Mutational analysis of a minibinder designed against a Paenibacillus protein

Target, a pyridoxamine 5'-phosphate oxidase N-terminal domain-containing protein: MLKTEQLEERIVKVLEDNDVCSFGTVSGNQPRVRYMALLHEGMTVYLATNSKTDKVDELKENNNVFVLVGYDGRKSDEILQIAAKAEVCEDRSLREKLWNAKFEAWFKGPHDPEYVILKVTPTRVEFYEGSTEPQVWEK

Starting binder, 64 residues: QRPLTREAREEIAEIFRDAEENRDEDGNYLLSAYQFSRLRFFFGTYELSPETRARIQAILRQLF

Predicted structure:
């Protein structure tokens, strides 16, 4: 059983090793899931998205979200199941900090009004490594 | 960016076939997370024809 700091380091490494995640939202009583480009800073997950998509409006109504990382059938057994709260961030400095030049294919620049960052703050992370019981991180 | 290798071209072609064969009723691509990640790698690493680049760009839009 890992100490909290060691568990956080393991979680962050899984986030570093994966650039696509499954992102779950709730629209009314209906779960919705899609893959998204995965960004992070430490334990905080960031997702770049288009402000005109339905998920942005849905998150303003219900900020409960879920992130699945590492489950792609071809990689290590290291899997994260992340319960979290999401907020739509339009903060200029955050958009600039997270901007990647490759995003120019989908957004005009870090100040494009359609370029929005979802800040996904974990409340509970289950870290699975093979067939063992998960190690659990809680806020 | 690197010149496109035969191996990369063949992998891209395979992913494109999977993308066309596995669309949901809304037209979303039902590729694996691994396949999306590979397209991101190719998009950032190799010189691509305008047609191939545009197609990868369209598929990857789904991640945003």
């Amino acid at each position: 059983m890992l100490k909290t700091e060691q568990l956080e380091e393991r979680i962050v490494k899984v986030l570093e090793d994966n650039d696509v995640c499954s992102f779950g939202t709730v629209s009314g009583n209906q779960p919705r899931v899609r893959y998204m480009a995965l960004l992070h800073e430490g334990m905080t997950v960031y997702l770049a998205t288009n402000s005109k998509t339905d998920k942005v409006d849905e998150l303003k109504e219900n900020n409960n979200v879920f992130v699945l990382v590492g489950y792609d059938g071809r990689k290590s057994d290291e899997i994260l199941q992340i319960a979290a709260k999401a907020e739509v961030c339009e903060d200029r400095s955050l958009r600039e900090k997270l901007w990647n030049a490759k995003f120019e294919a989908w957004f005009k620049g870090p100040h494009d009004p359609e370029y929005v960052i979802l800040k996904v703050t974990p409340t509970r992370v289950e870290f699975y490594e093979g067939s063992t019981e998960p190690q659990v991180w809680e806020k | 960016q690197r010149p496109l290798t035969r191996e990369a071209r063949e992998e891209i072609a395979e992913i494109f076939r999977d993308a066309e064969e596995n669309r949901d009723e809304d037209g979303n691509y039902l590729l694996s997370a691994y396949q999306f990640s590979r397209l991101r790698f190719f998009f950032g690493t190799y010189e691509l024809s305008p047609e191939t680049r545009a197609r990868i760009q369209a598929i990857l839009r789904q991640l945003f």

The site on the target comprises a strand surface around V20, Y35, M36 and A37, a group of loop residues including D19, Y71 and D72, and a largely aromatic patch formed by F103, A105, W106 and F107, next to K102. The binder meets it with its second helix, its third helix and its terminal F64. All structures and changes in binding described here are computed, and none is measured. Each step mutates the reference, meaning the best design up to that point, and mutations always refer to the binder.

Relative to the starting design, A33W makes the predicted interaction much weaker. A33, in the second helix, rests against target Y35. The tryptophan also reaches target N18, V20, C21 and D72 and hydrogen bonds to the V20 backbone. These added contacts bring no benefit, which suggests that the ring is too bulky for the helix to seat well.

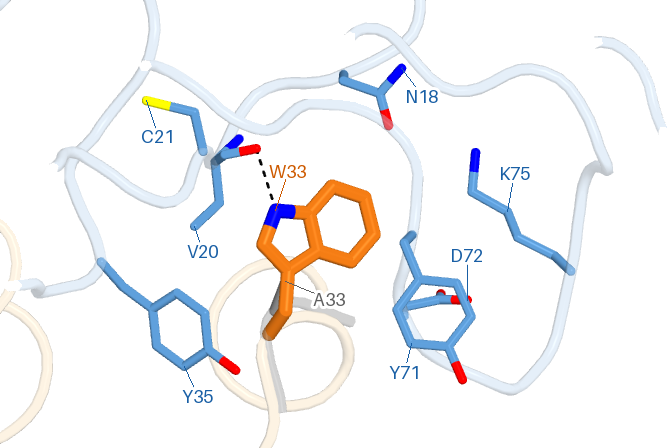
A33W near target V20, C21, Y35 and D72, with the old side chain in gray, the new one in orange and target residues in blue. Dashes in these pictures mark polar contacts in a single prediction; the description keeps to bonds found in a majority of the models.

For the Y34L+Q57E variant, the interface is predicted to bind better. In the second helix, L34 trades the tyrosine's contact with target D72 for packing against Y71 and G73, while binder A33 and S37 also engage target Y71. In the third helix, E57 loses a hydrogen bond to target A105 and its packing against W106, but keeps its backbone hydrogen bond to W106. A closer fit to the Y71 loop may explain the gain, although neither mutation is tested alone. Both enter the reference.

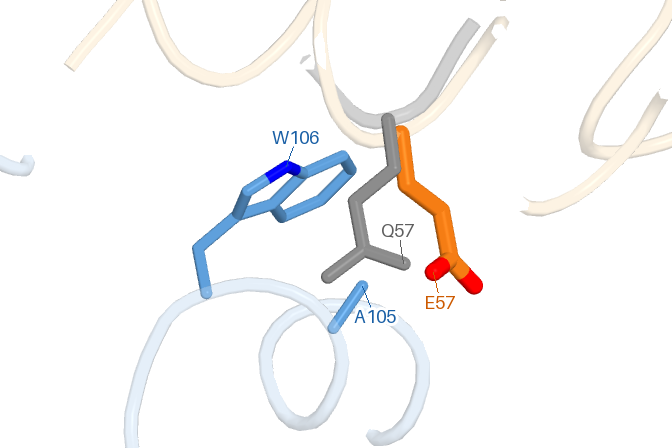
Q57E beside target A105 and W106.

The S32V variant is expected to lose much of its affinity. Position 32, in the loop before the second helix, only grazes target Y35 with either side chain. The changes appear further along, where binder A33 and S37 lose target Y71 and L34 loses G73. The serine may therefore help to position the helix.

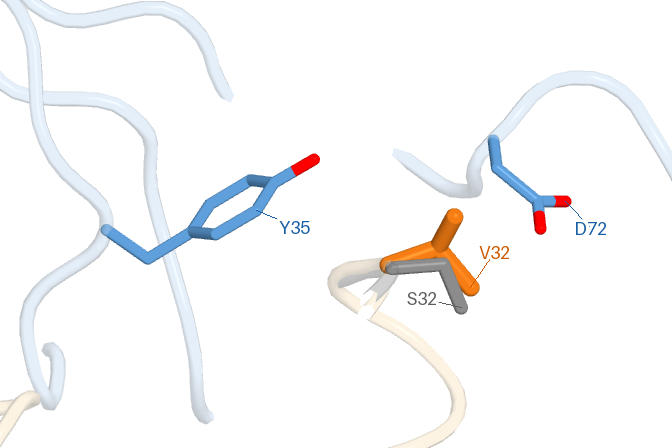
S32V with target Y35 and D72.

S37I+F64Q greatly weakens the predicted interaction, and the binder can no longer be placed reliably. In the reference, S37 of the second helix hydrogen bonds to target D19 and Y71, and F64 nestles among target A37, A48, F103, W106 and F107. Isoleucine lacks the hydroxyl and glutamine is a poor match for a hydrophobic pocket, so either could be responsible.

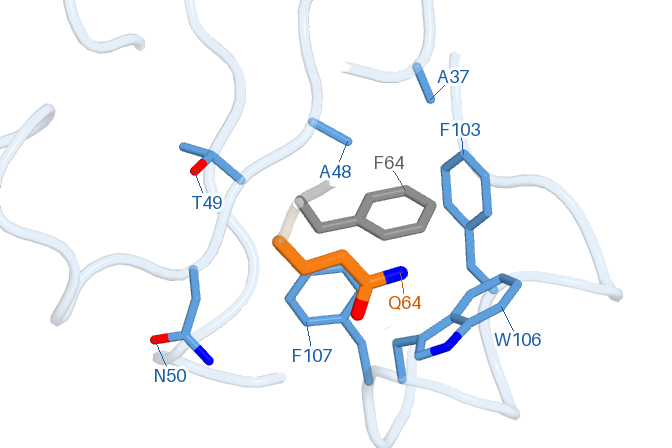
F64Q, overlaid on the reference pose, among target A37, A48, F103, W106 and F107.

Compared with the reference, L63F makes the modelled interaction far weaker, with no dependable binding geometry. L63, at the end of the third helix, lies against target V20, Y35, M36 and A37 and forms a backbone-to-backbone hydrogen bond with A37. Because phenylalanine is also hydrophobic, its size or shape is the likely difficulty.

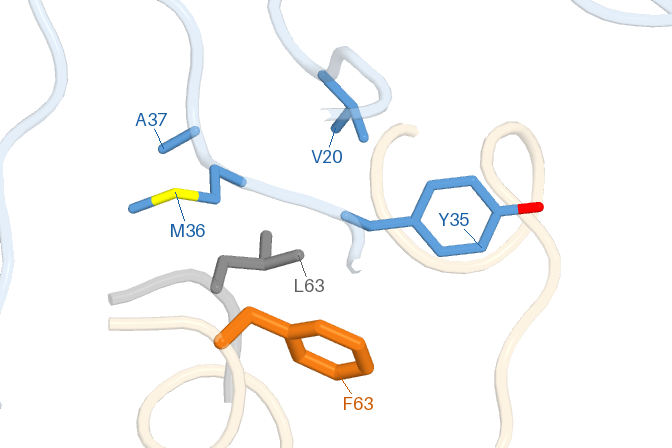
L63F, overlaid on the reference pose, beside target V20, Y35, M36 and A37.

With S32V+R61I, the interface is predicted to bind far worse. I61, in the third helix, leans on target W106 as the arginine does, but binder A33 and L34 lose their contacts with the target's Y71 loop. S32V alone already causes a large loss, so little can be concluded about R61I.

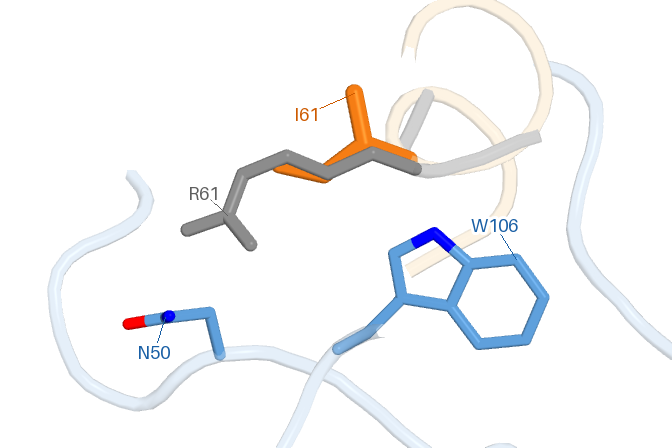
R61I near target N50 and W106.

The R40L variant is expected to gain affinity. In the second helix, R40 lies against target D19 and hydrogen bonds to its backbone. Leucine retains only the packing, and binder L63 loses contact with target V20. The contacts do not explain the gain, though a compact side chain that favors helices may be easier to accommodate than a long, flexible one. L40 is carried forward.

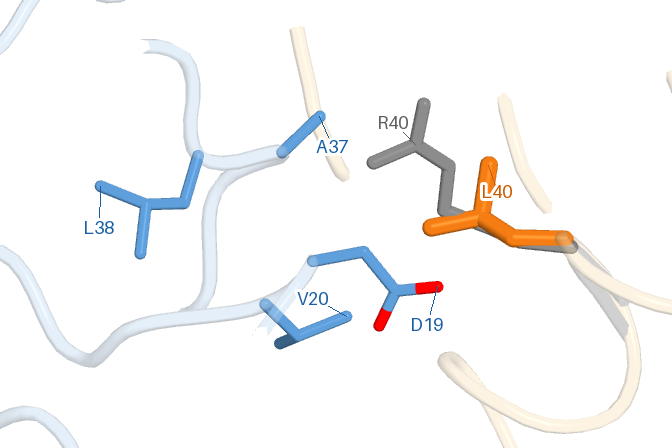
R40L near target D19, V20 and A37.

L34V+L63E sharply weakens the computed interaction and leaves the binder's position uncertain. Valine shortens the side chain that meets target Y71 and G73, while glutamate brings a charge to the leucine's place against target Y35, M36 and A37. Burying that charge is plausibly costly, but the two effects are not separated.

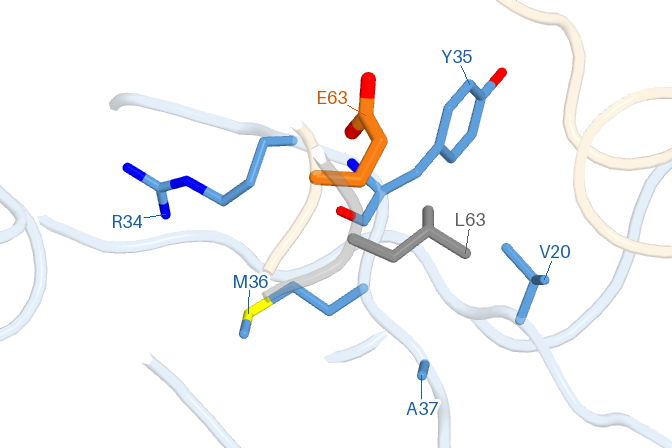
L63E, overlaid on the reference pose, beside target Y35, M36 and A37.

Relative to the reference, G44Q+L60V makes the predicted interaction weaker. G44, in the second helix, has no lasting target contact, whereas Q44 hydrogen bonds to target K102. V60, in the third helix, still touches target W106, but binder F64 loses target F103. Looser packing at the aromatic patch may outweigh the new bond, although the loss cannot be assigned to one mutation.

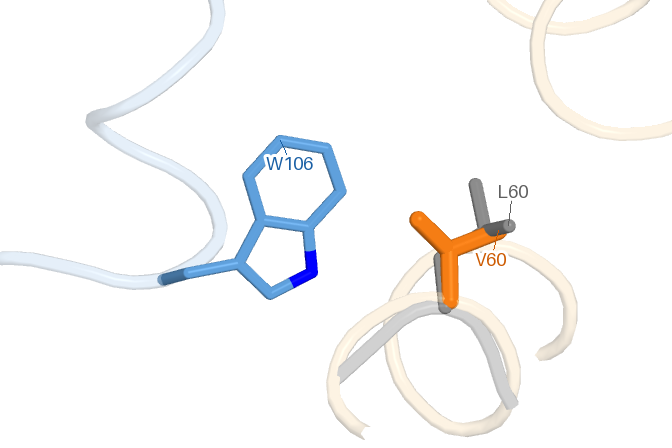
L60V beside target W106.

For S37A+L63K, the interface is modelled to bind far worse, and no reliable complex emerges. Alanine cannot make the serine's hydrogen bonds to target D19 and Y71, and lysine places a positive charge where leucine covers the target's Y35 to A37 strand. Both are credible causes.

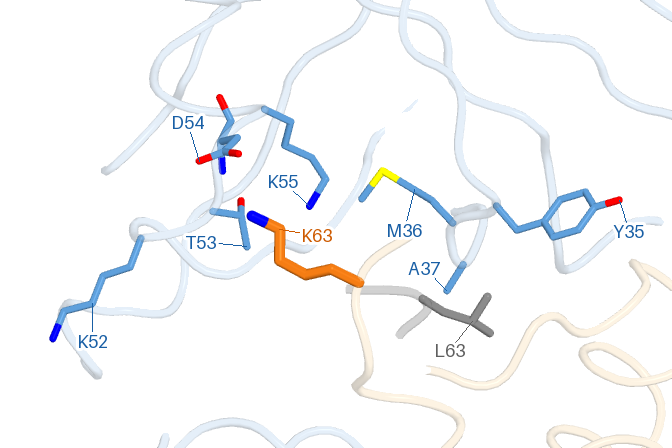
L63K, overlaid on the reference pose, with target Y35, M36, A37 and K55.

The R61K+L63N variant is expected to lose a great deal of affinity, again without a trustworthy pose. Lysine preserves the charge of the arginine that lies on target W106, whereas asparagine replaces the leucine's nonpolar contact surface with a polar amide. L63N is the likelier cause on chemical grounds, but it is not isolated.

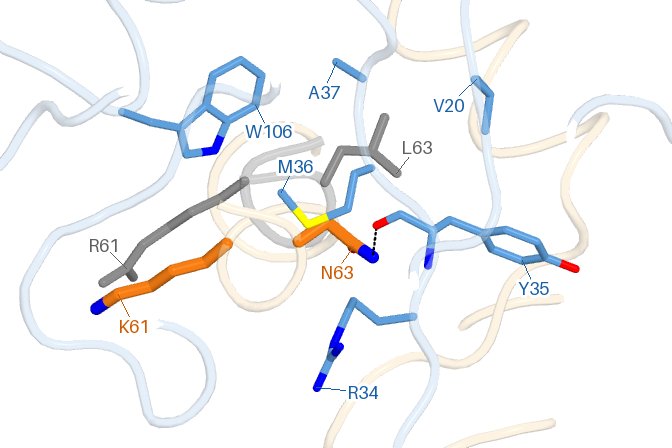
R61K+L63N with target Y35, M36, A37 and W106.

L40K+L60R strongly weakens the predicted interaction, and the binding mode becomes uncertain. The two leucines pack against target D19 and W106, respectively. Earlier references accommodate a positive charge at position 40, so suspicion falls more on R60, which puts a long, charged side chain into the hydrophobic contact with the tryptophan.

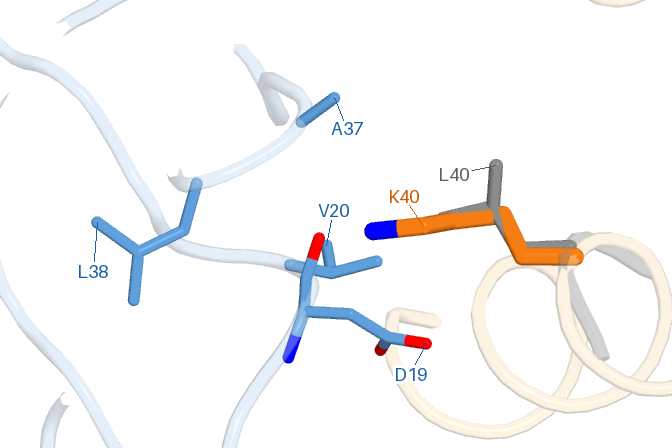
L40K, overlaid on the reference pose, near target D19, V20 and A37.

Against the reference, A33L+L63V makes the computed interaction much weaker. V63 keeps the leucine's partners and its backbone hydrogen bond. L33 loses target Y71 and spreads onto V20, C21 and D72, while binder L34 leaves the target's Y71 loop and S37 loses its bond to target D19. As with A33W, bulk at position 33 may displace the helix, although the shorter V63 could also contribute.

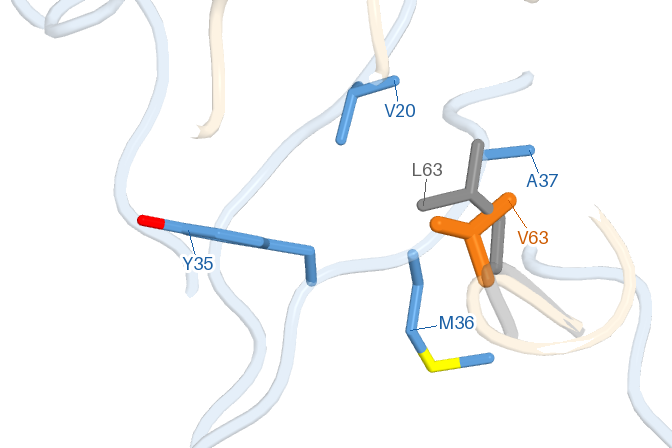
L63V beside target V20, Y35, M36 and A37.

For the L31I+L63D variant, the interface is predicted to bind far worse, and the binder finds no dependable placement. L31 is a loop residue that just brushes target Y35, and isoleucine is a conservative replacement. Aspartate at position 63 substitutes a short, charged side chain for the leucine on the target strand, and is probably the more disruptive of the two.

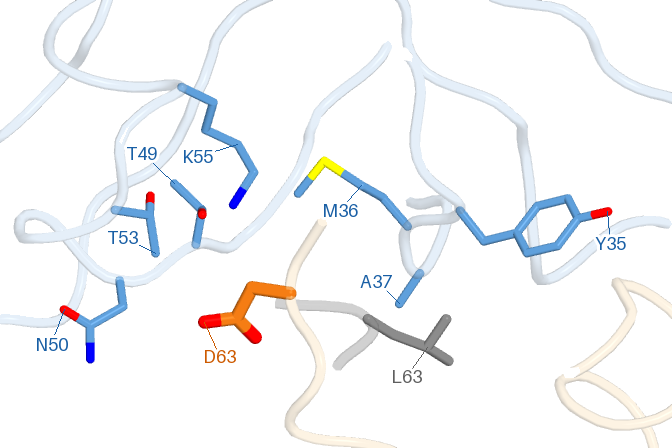
L63D, overlaid on the reference pose, with target Y35, M36, A37 and K55.

The L40N+F43R variant is expected to lose affinity by a wide margin. N40 hydrogen bonds to target D19 in place of packing against it. F43, also in the second helix, spans target K102, A105 and W106, whereas R43 keeps W106, loses A105 and bonds to the K102 backbone. Binder A33, L34 and S37 all lose target Y71. The new polar contacts apparently do not compensate for the lost packing.

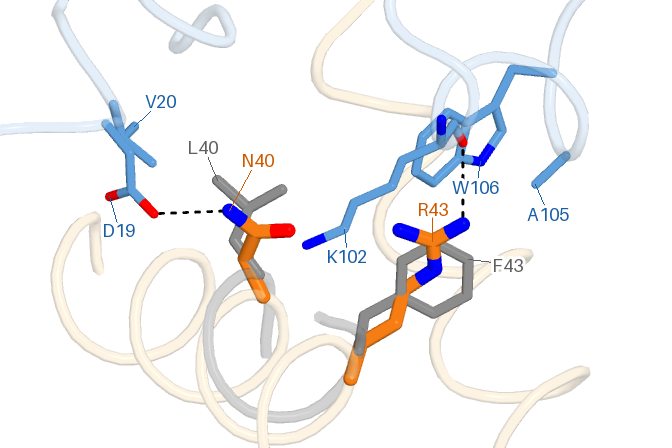
L40N+F43R with target D19, K102, A105 and W106.

S32T leaves the predicted interaction essentially unchanged, and the reference keeps S32. Threonine, like serine, makes only marginal contact with target Y35. It resembles valine in shape yet is tolerated, which suggests that the hydroxyl is what matters, perhaps by capping the start of the second helix.

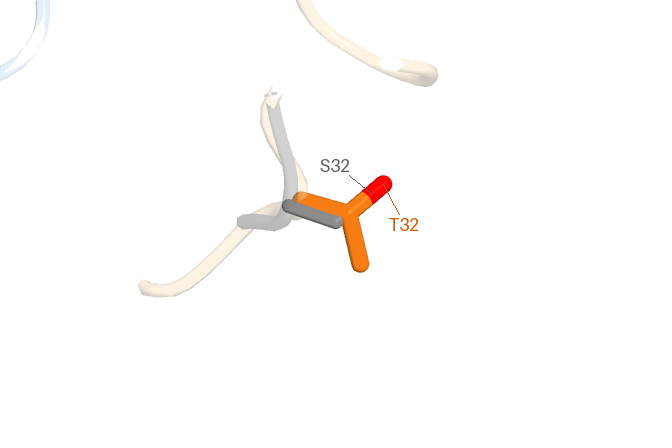
S32T, with no target residue near enough to be drawn.

Relative to the reference, R2M+G44D makes the predicted interaction stronger. Position 2, near the binder's N terminus, has no persistent target contact with either residue. D44 packs against target K102 and forms a salt bridge with it, neither of which the glycine does, and binder L63 regains target V20. The charge pair is the most direct explanation, although R2M is not tested separately. Both mutations are kept.

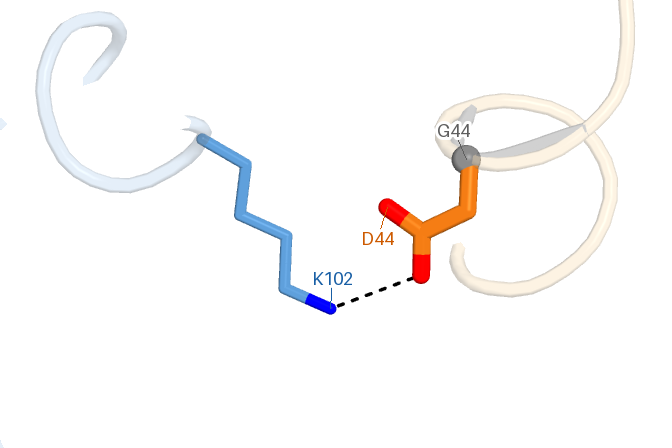
G44D beside target K102.

The best design overall carries R2M+Y34L+R40L+G44D+Q57E. It is predicted to bind far better than the starting design, and its interface is modelled with confidence.

Final binder: QMPLTREAREEIAEIFRDAEENRDEDGNYLLSALQFSRLLFFFDTYELSPETRARIEAILRQLF

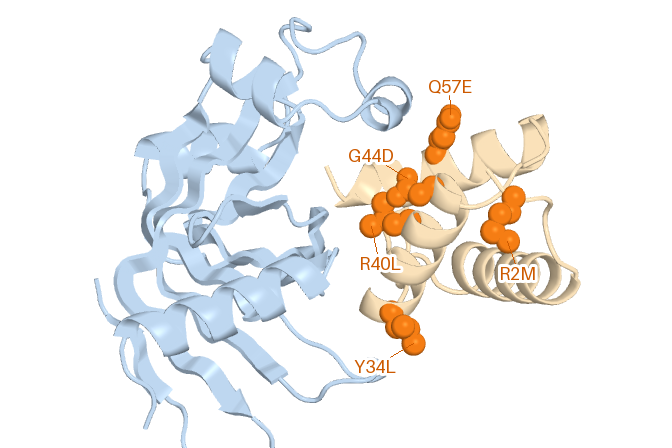
The final complex, with the target in pale blue, the binder in pale orange and the side chains that differ from the start as orange spheres.

The predictions favor a hydrophobic anchor at the binder's C terminus, with leucine at 63 on the target's Y35 to A37 strand and phenylalanine at 64 in the aromatic pocket, both also making backbone hydrogen bonds. Binder F43, L60 and R61 surround target W106. Along the second helix, the favored designs have a small residue at 33, leucines at 34 and 40, a serine at 37 bonding to target D19 and Y71, and an acid at 44 facing target K102, with a hydroxyl just ahead of the helix at 32.

The clearest features to avoid are a large ring at 33 or 63 and valine at 32. Charged or polar replacements at 43, 60, 63 and 64 are also disfavored, although that evidence comes from paired mutations. Additional contacts are not in themselves predicted to help, particularly when they come at the cost of the fit to the target's Y71 loop or aromatic patch.